Target, a WGR domain-containing protein from Methylothermaceae: MDTDAWVKLRWEKESRYYEAHLHQDLWGEWIVTRVWGRRGGRLGRVLHVPCPSRADGMKLLRQIDRTRQRHGYRCVRIDGPYSVNSG

Starting binder, a nanobody (VHH) numbered sequentially along its chain: QVQLQESGGGLVQAGGSLRLSCAASRSLGLDAIYNWYRQPPGMQRELVATITGLGAIKYADSVKGRFTISRDRARNTVYLQMNSLKPEDTGVYYCNARYFDDDIDDLVDYWGQGTQVTVSS

The two are predicted to dock like this:
Amino acid sequence: MDTDAWVKLRWEKESRYYEAHLHQDLWGEWIVTRVWGRRGGRLGRVLHVPCPSRADGMKLLRQIDRTRQRHGYRCVRIDGPYSVNSG
Amino acid sequence: QVQLQESGGGLVQAGGSLRLSCAASRSLGLDAIYNWYRQPPGMQRELVATITGLGAIKYADSVKGRFTISRDRARNTVYLQMNSLKPEDTGVYYCNARYFDDDIDDLVDYWGQGTQVTVSS
Repeated sequence: MDTDAWVKLRWEKESRYYEAHLHQDLWGEWIVTRVWGRRGGRLGRVLHVPCPSRADGMKLLRQIDRTRQRHGYRCVRIDGPYSVNSG
Repeated sequence: QVQLQESGGGLVQAGGSLRLSCAASRSLGLDAIYNWYRQPPGMQRELVATITGLGAIKYADSVKGRFTISRDRARNTVYLQMNSLKPEDTGVYYCNARYFDDDIDDLVDYWGQGTQVTVSS
């Protein structure tokens, strides 16, 4: 079990991008950070969502992945342990 | 559209308790962030407590141990239980919800109208 591994996903659609990071702050608290904007443009917007655990953060990350795909985004990068297929 | 309606404010003596409620008109999902803010007389609005759709909870230092934030998912309602109230807790308390809206691909921020809390000595 990879209980400390961080995960980053990036999706793109035309000129736009969306990223989600499952990671920890300096105190070890789990966060899902969403980043989105235009590719190659000005700095994107950010939303930090505190999570009670890595497992809860992973649940949110999988929901984001499903939603991004439903809205026509394609996953273009996966960093860390993440399966694109349901287990 | 989401509407937030606060209730439960009032006048209470120091040391007393109140429970504030914030009813949302619909569910906002797992990544929603629900906040209680307060605005003391003549001062800037300040964050009091946070609960997320996933259940993460945070408090301002000034209220830790005295206030408890919670959620009833079935009623789409967030609560703030305020115990051991002090005159310094006096102010207008606002409910706030923030989340990523997939229909507009952007952050959305909703505020209630506020409920007055007055703590007398």

All structures and effects on binding described here are computed, and none has been tested by experiment.

## Step 1: positions 31, 105 and 106

The binder takes Asp31→Tyr in CDR1, plus Asp105→Ile and Asp106→Tyr in CDR3. The three aspartates form salt bridges with the target's Arg34, Arg68 and Arg45, respectively.

Predicted affinity falls sharply. Tyr31 hydrogen-bonds to target Gln63 and Ile105 lies among the target's aromatic rings, but Tyr106 finds no lasting partner. These neutral contacts probably cannot repay three lost charge pairs on an arginine-rich surface. The starting design is kept.

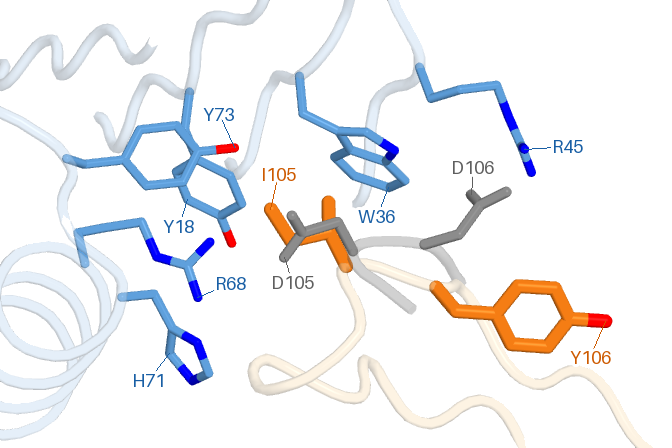
Asp105→Ile and Asp106→Tyr near target Trp36, Arg45 and Arg68, with old side chains gray, new ones orange and target residues blue. Each close-up shows one of several predicted models, with close polar atoms joined by dashes; only those that persist from model to model count as bonds in the text.

## Step 2: positions 100 and 105

Phe100→Ser and Asp105→Asn both alter CDR3. Phe100 rests against the target's Tyr18, Arg34 and Trp36, while Asp105 pairs with Arg68.

The variant ranks far worse and is dropped. It cannot be placed reliably on the target, so its contacts are unknown. Removing a large ring and a charge together may leave the loop poorly anchored.

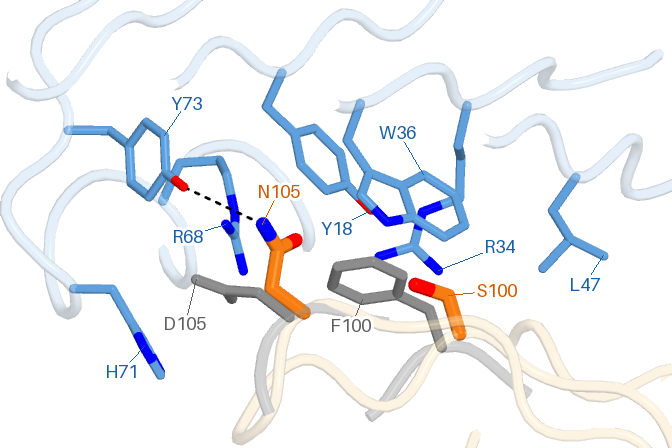
Phe100→Ser and Asp105→Asn near target Tyr18, Arg34, Trp36 and Arg68.

## Step 3: positions 56 and 100

Ala56→Val enlarges a CDR2 residue lying along the target's Pro50, Cys51 and Pro52. Phe100→Leu replaces the ring beside target Tyr18, Arg34 and Trp36.

This pair ranks worse than the starting design, which stays. Both new residues keep the same neighbors, but binder Thr52 loses its hydrogen bond to the backbone of target Pro50. Valine may nudge CDR2 away, and leucine may fit aromatic neighbors less well than a flat ring.

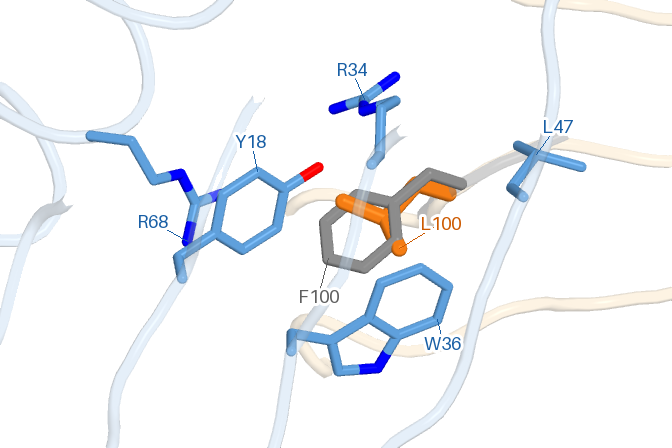
Phe100→Leu beside target Tyr18, Arg34 and Trp36.

## Step 4: positions 99, 102 and 107

CDR3 receives Tyr99→Phe, Asp102→Glu and Leu107→Ser. Tyr99 only grazes target Leu47, Asp102 pairs with target Arg68, and Leu107 lies against the target's Trp36, Arg45 and Leu47.

Predicted affinity rises, and all three mutations carry forward. Glu102 reaches target Arg34 as well as Arg68, Ser107 hydrogen-bonds to Arg45, and Phe99 stays peripheral. Glutamate's extra reach is a plausible reason, though no mutation is tested alone.

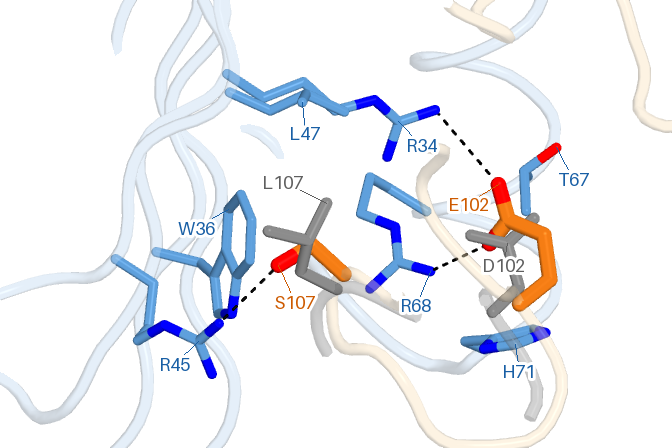
Asp102→Glu and Leu107→Ser near target Arg34, Trp36, Arg45 and Arg68.

## Step 5: positions 98, 102 and 107

Arg98→Gln changes a CDR3 residue touching target Leu47. Glu102→Asp and Ser107→Leu reverse two recent mutations, at residues that bond to the target's Arg34 and Arg68 and to its Arg45, respectively.

The result ranks worse than the best design so far, from step 4. Asp102 keeps only the Arg68 bridge, Leu107 trades the hydrogen bond for nonpolar contact, and Gln98 hardly reaches Leu47. Any of these could contribute.

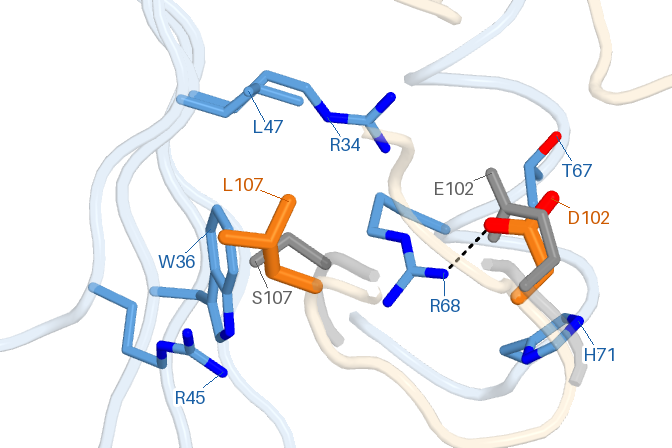
Glu102→Asp and Ser107→Leu near target Arg34, Arg45, Leu47 and Arg68.

## Step 6: positions 52 and 105

Thr52→Asp replaces the CDR2 residue that hydrogen-bonds to the backbone of target Pro50. Asp105→Lys reverses the charge facing target Arg68.

Predicted affinity drops steeply, and no dependable binding arrangement emerges. Lysine is likely repelled by the arginine, while aspartate at binder position 52 may be costly to bury against a proline. Neither is kept.

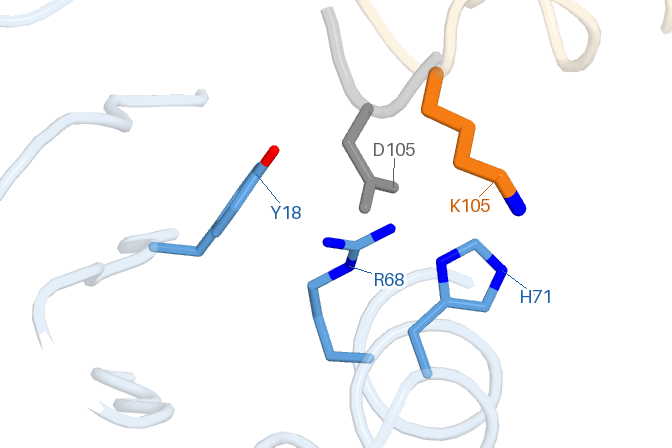
Asp105→Lys near target Tyr18, Arg68 and His71, with the variant laid onto the earlier design's pose.

## Step 7: positions 102, 106 and 107

Glu102→Asp, Asp106→Pro and Ser107→Leu all fall in CDR3. Glu102 bridges the target's Arg34 and Arg68, Asp106 bonds to its Trp36 and Arg45, and Ser107 also bonds to Arg45.

The design ranks far worse, with its position on the target uncertain, and is discarded. Step 5 makes the same two reversals with a smaller loss, which casts suspicion on proline: it removes a charge and restricts the backbone.

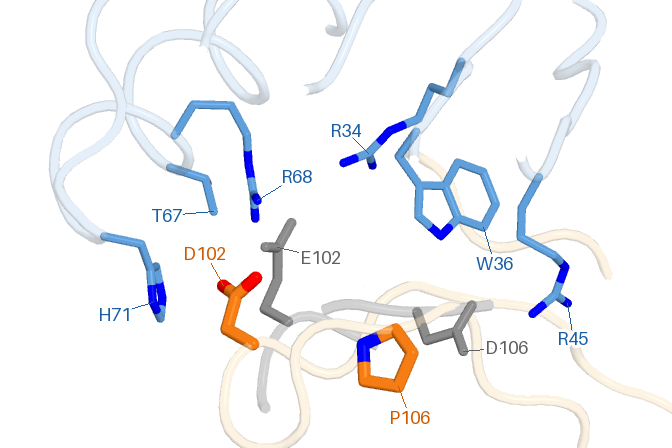
Glu102→Asp and Asp106→Pro near target Arg34, Trp36, Arg45 and Arg68.

## Step 8: positions 30, 100 and 106

Leu30→His changes a CDR1 contact with target Lys59. In CDR3, Phe100→Tyr adds a hydroxyl beside target Tyr18, Arg34 and Trp36, and Asp106→Ile replaces the partner of Trp36 and Arg45.

Predicted affinity falls a long way, so the step 4 design stays. No trustworthy complex is available to explain why, although isoleucine can make neither of Asp106's polar bonds.

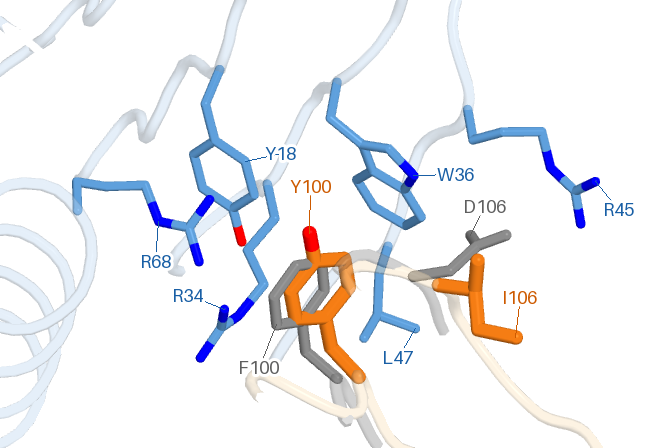
Phe100→Tyr and Asp106→Ile near target Tyr18, Arg34, Trp36 and Arg45.

## Step 9: positions 100 and 107

Phe100→Ile and Ser107→Thr put branched side chains into CDR3. Both old residues touch target Trp36, with Phe100 also meeting Tyr18 and Arg34, and Ser107 bonding to Arg45.

The pair ranks far worse and is set aside. Thr107 keeps the hydrogen bond, whereas Ile100 loses target Tyr18 and touches Leu47 instead. Together with step 3, this suggests that an aliphatic side chain is a poor substitute for the ring.

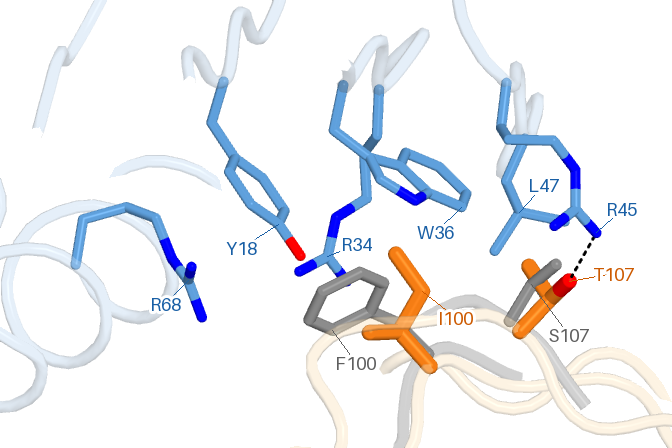
Phe100→Ile and Ser107→Thr near target Tyr18, Trp36, Arg45 and Leu47.

## Step 10: positions 33 and 107

Ile33→His alters a CDR1 residue seated on the target's Leu47 and Val49. Ser107→Val removes the CDR3 hydroxyl that bonds to target Arg45.

A large fall in predicted affinity leaves the best design so far unchanged. His33 gives up both hydrophobic partners for target Pro50 and the backbone of His48. Val107 makes only nonpolar contacts, and binder Arg98 now sits near target Arg45. Lost hydrophobic contact and charge repulsion may both matter.

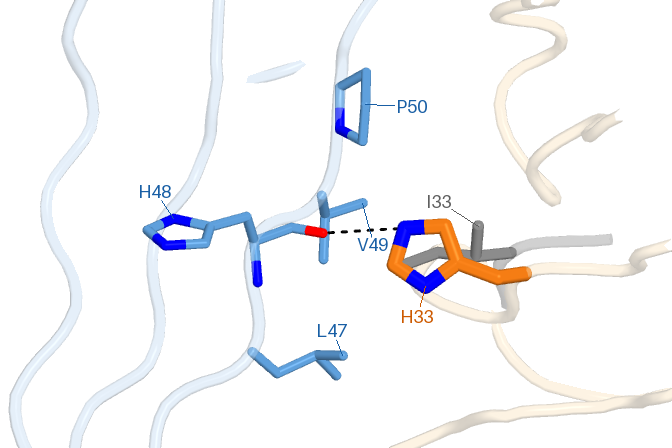
Ile33→His beside target Leu47, His48, Val49 and Pro50.

## Step 11: positions 55, 56 and 107

Gly55→Thr and Ala56→Val add bulk to CDR2, where Gly55 brushes target Pro52 and Ala56 lines Pro50 through Pro52. Ser107→Leu replaces the hydrogen-bond partner of target Arg45.

This combination ranks far worse and is not kept. Thr55 makes no stable contact, and binder Lys58 leaves target Pro50. As in step 3, Val56 coincides with loss of binder Thr52's hydrogen bond, suggesting little spare room here.

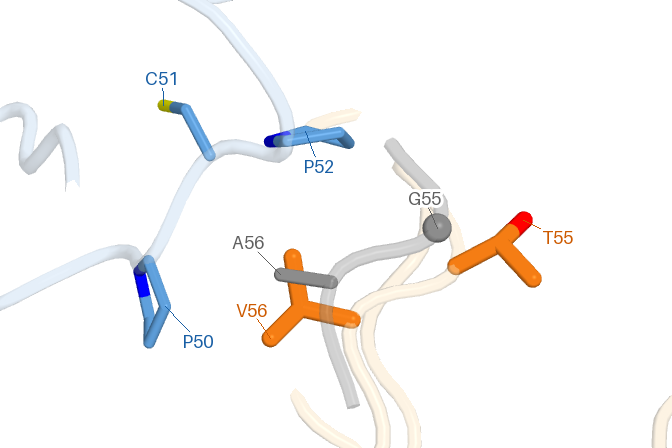
Gly55→Thr and Ala56→Val along target Pro50, Cys51 and Pro52.

## Step 12: positions 31, 56 and 105

Each binder loop changes, through Asp31→Glu, Ala56→Val and Asp105→Gly. The aspartates pair with the target's Arg34 and Arg68, respectively, and Ala56 lies along its Pro50 through Pro52.

Predicted affinity falls, and the step 4 design remains. Glu31 preserves the Arg34 bridge, while Gly105 exchanges the Arg68 bridge for a backbone hydrogen bond to target Tyr18. Binder Thr52 again loses its hydrogen bond, so crowding by valine is a recurring suspect.

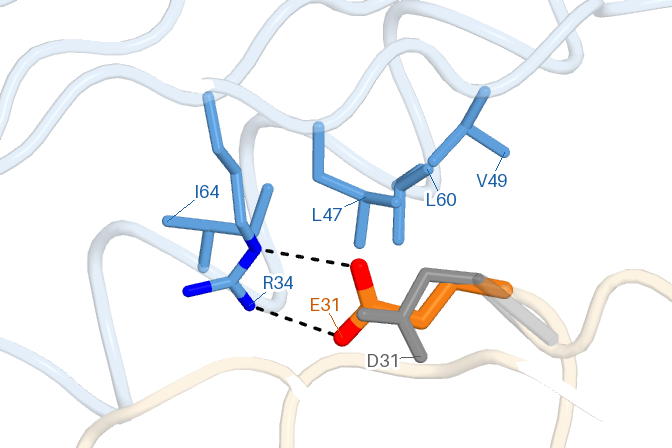
Asp31→Glu near target Arg34, Val49 and Leu60.

## Step 13: positions 31 and 105

Asp31→Met and Asp105→Gly remove the binder charges that pair with target Arg34 and Arg68, respectively.

The variant ranks far worse and is dropped. Met31 touches the target's Arg34, Leu60 and Ile64 without a salt bridge, and Gly105 only skims Trp36. Step 12 also carries Gly105 but keeps an acid at position 31 and loses less, hinting that this charge matters.

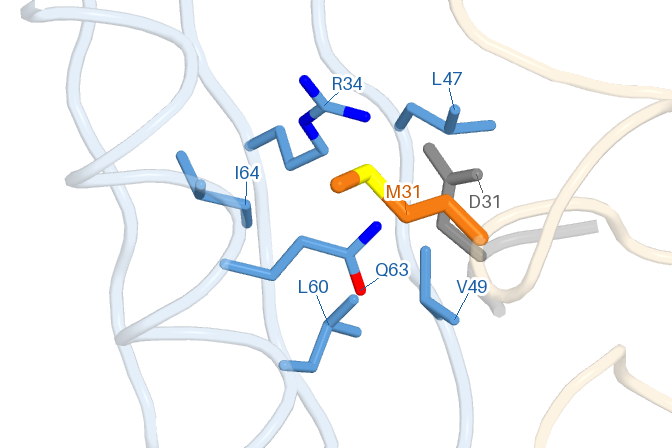
Asp31→Met near target Arg34, Leu60 and Ile64.

## Step 14: positions 53, 100 and 107

Gly53→Gln changes a CDR2 position with no regular target contact. In CDR3, Phe100→His swaps the ring against target Tyr18, Arg34 and Trp36, and Ser107→Leu replaces the hydroxyl bonded to Arg45.

The trio ranks better and becomes the best design so far. His100 keeps the ring's neighbors and adds hydrogen bonds to Tyr18 and Arg34. Leu107 rests on target Trp36, Arg45 and Leu47, while Gln53 stays out of contact. A compact polar ring probably suits this site, though the three mutations share the credit.

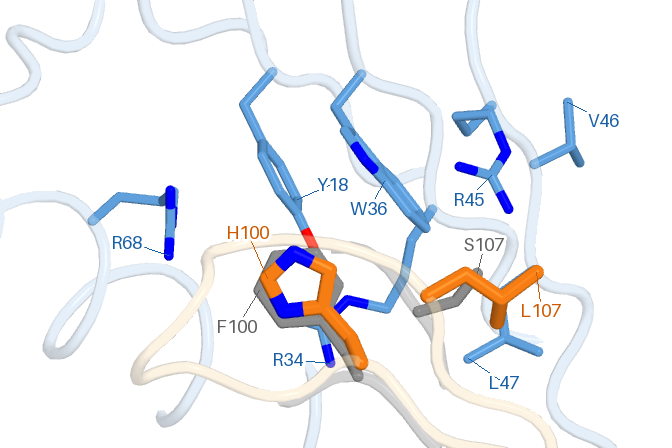
Phe100→His and Ser107→Leu near target Tyr18, Arg34, Trp36 and Leu47.

## Step 15: positions 29 and 105

Gly29→Ser alters a CDR1 residue with no lasting target contact, and Asp105→Ser replaces the CDR3 partner of target Arg68.

Predicted affinity rises, and both serines carry forward. Ser29 stays clear of the target, and Ser105 only lightly meets its Arg16, Tyr18 and Trp36. Binder Leu30 and Leu54 gain contact with target Leu60 and Cys51, respectively, but His100 and Glu102 lose their polar bonds to Arg34. The contacts do not clearly explain the gain.

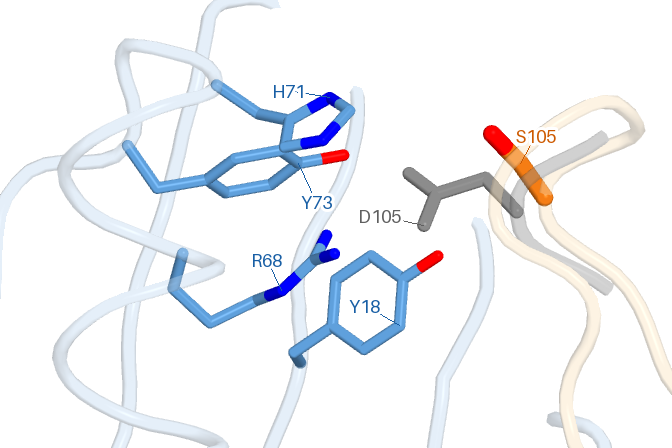
Asp105→Ser near target Tyr18, Arg68 and His71.

## Step 16: positions 100, 102 and 107

CDR3 takes His100→Phe, Glu102→Asp and Leu107→Ile. His100 hydrogen-bonds to target Tyr18, Glu102 pairs with target Arg68, and Leu107 covers target Trp36 and Leu47.

These rank worse than the step 15 design, which stays. Asp102 and Ile107 keep the same partners, but Phe100 cannot make the Tyr18 hydrogen bond, and binder Asp106 loses its bond to Trp36. Those two losses may account for the decline.

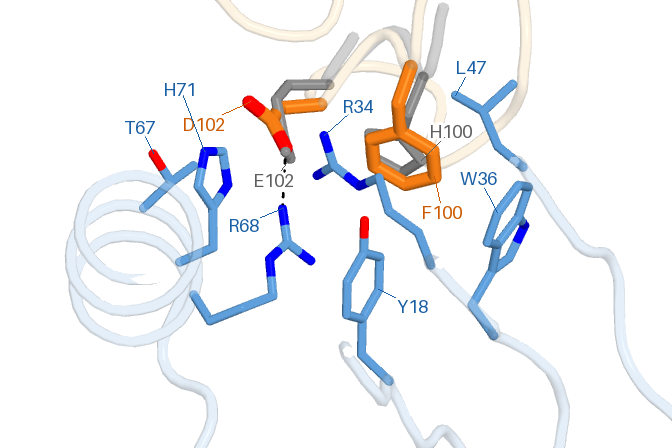
His100→Phe and Glu102→Asp near target Tyr18, Trp36 and Arg68.

## Step 17: positions 58, 105 and 106

Lys58→Val shortens a CDR2 contact with target Pro50. In CDR3, Ser105→Asp restores an acid at a lightly engaged position, and Asp106→Trp replaces the partner of target Trp36 and Arg45.

Predicted affinity falls heavily, and none is kept. Asp105 bridges the target's Arg16 and Arg68, yet Val58 loses contact and Trp106 makes only glancing ones. The new bridges apparently cannot offset those losses.

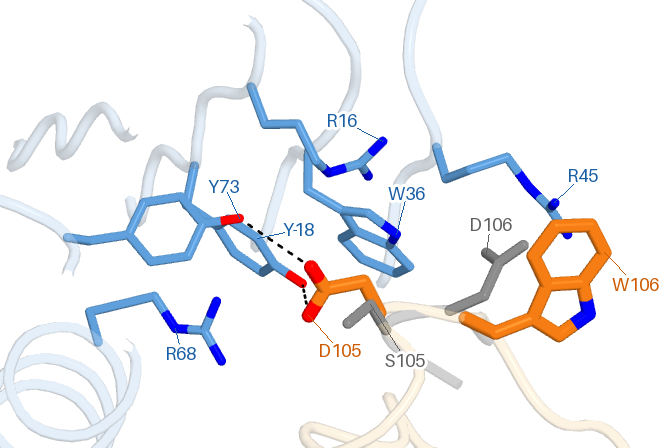
Ser105→Asp and Asp106→Trp near target Arg16, Trp36, Arg45 and Arg68.

## The resulting design and what the target favors

The best design overall comes from step 15. It ranks far better than the start and has a confidently modeled interface, carrying Gly29→Ser, Gly53→Gln, Tyr99→Phe, Phe100→His, Asp102→Glu and Asp105→Ser.

Final sequence: QVQLQESGGGLVQAGGSLRLSCAASRSLSLDAIYNWYRQPPGMQRELVATITQLGAIKYADSVKGRFTISRDRARNTVYLQMNSLKPEDTGVYYCNARFHDEDISDLVDYWGQGTQVTVSS

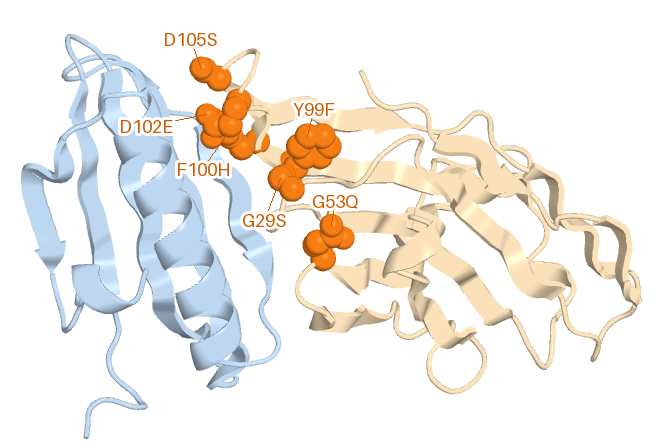
The whole final complex, with the target pale blue, the binder pale orange and side chains that differ from the start as orange spheres.

The predictions favor binder acids facing three target arginines: Asp31 at Arg34, Glu102 at Arg68, and Asp106 at Arg45, where it also bonds to Trp36. Binder position 100 suits a flat ring, preferably histidine, against target Tyr18, Arg34 and Trp36. Position 105 can do without its charge when it holds serine.

Hydrophobic contacts surround these pairs. Binder Leu30 and Leu54 meet target Leu60, while Ile33 and Leu107 meet Leu47, although serine also serves at position 107. Binder Thr52, a small Ala56 and Lys58 hold the stretch around target Pro50.

Because mutations always come in groups, the cautions are inferences. The predictions argue against removing the acid at binder position 31 or 106, shortening Glu102, placing lysine at 105, replacing the ring at 100 with a non-aromatic side chain, making position 33 polar, or enlarging Ala56.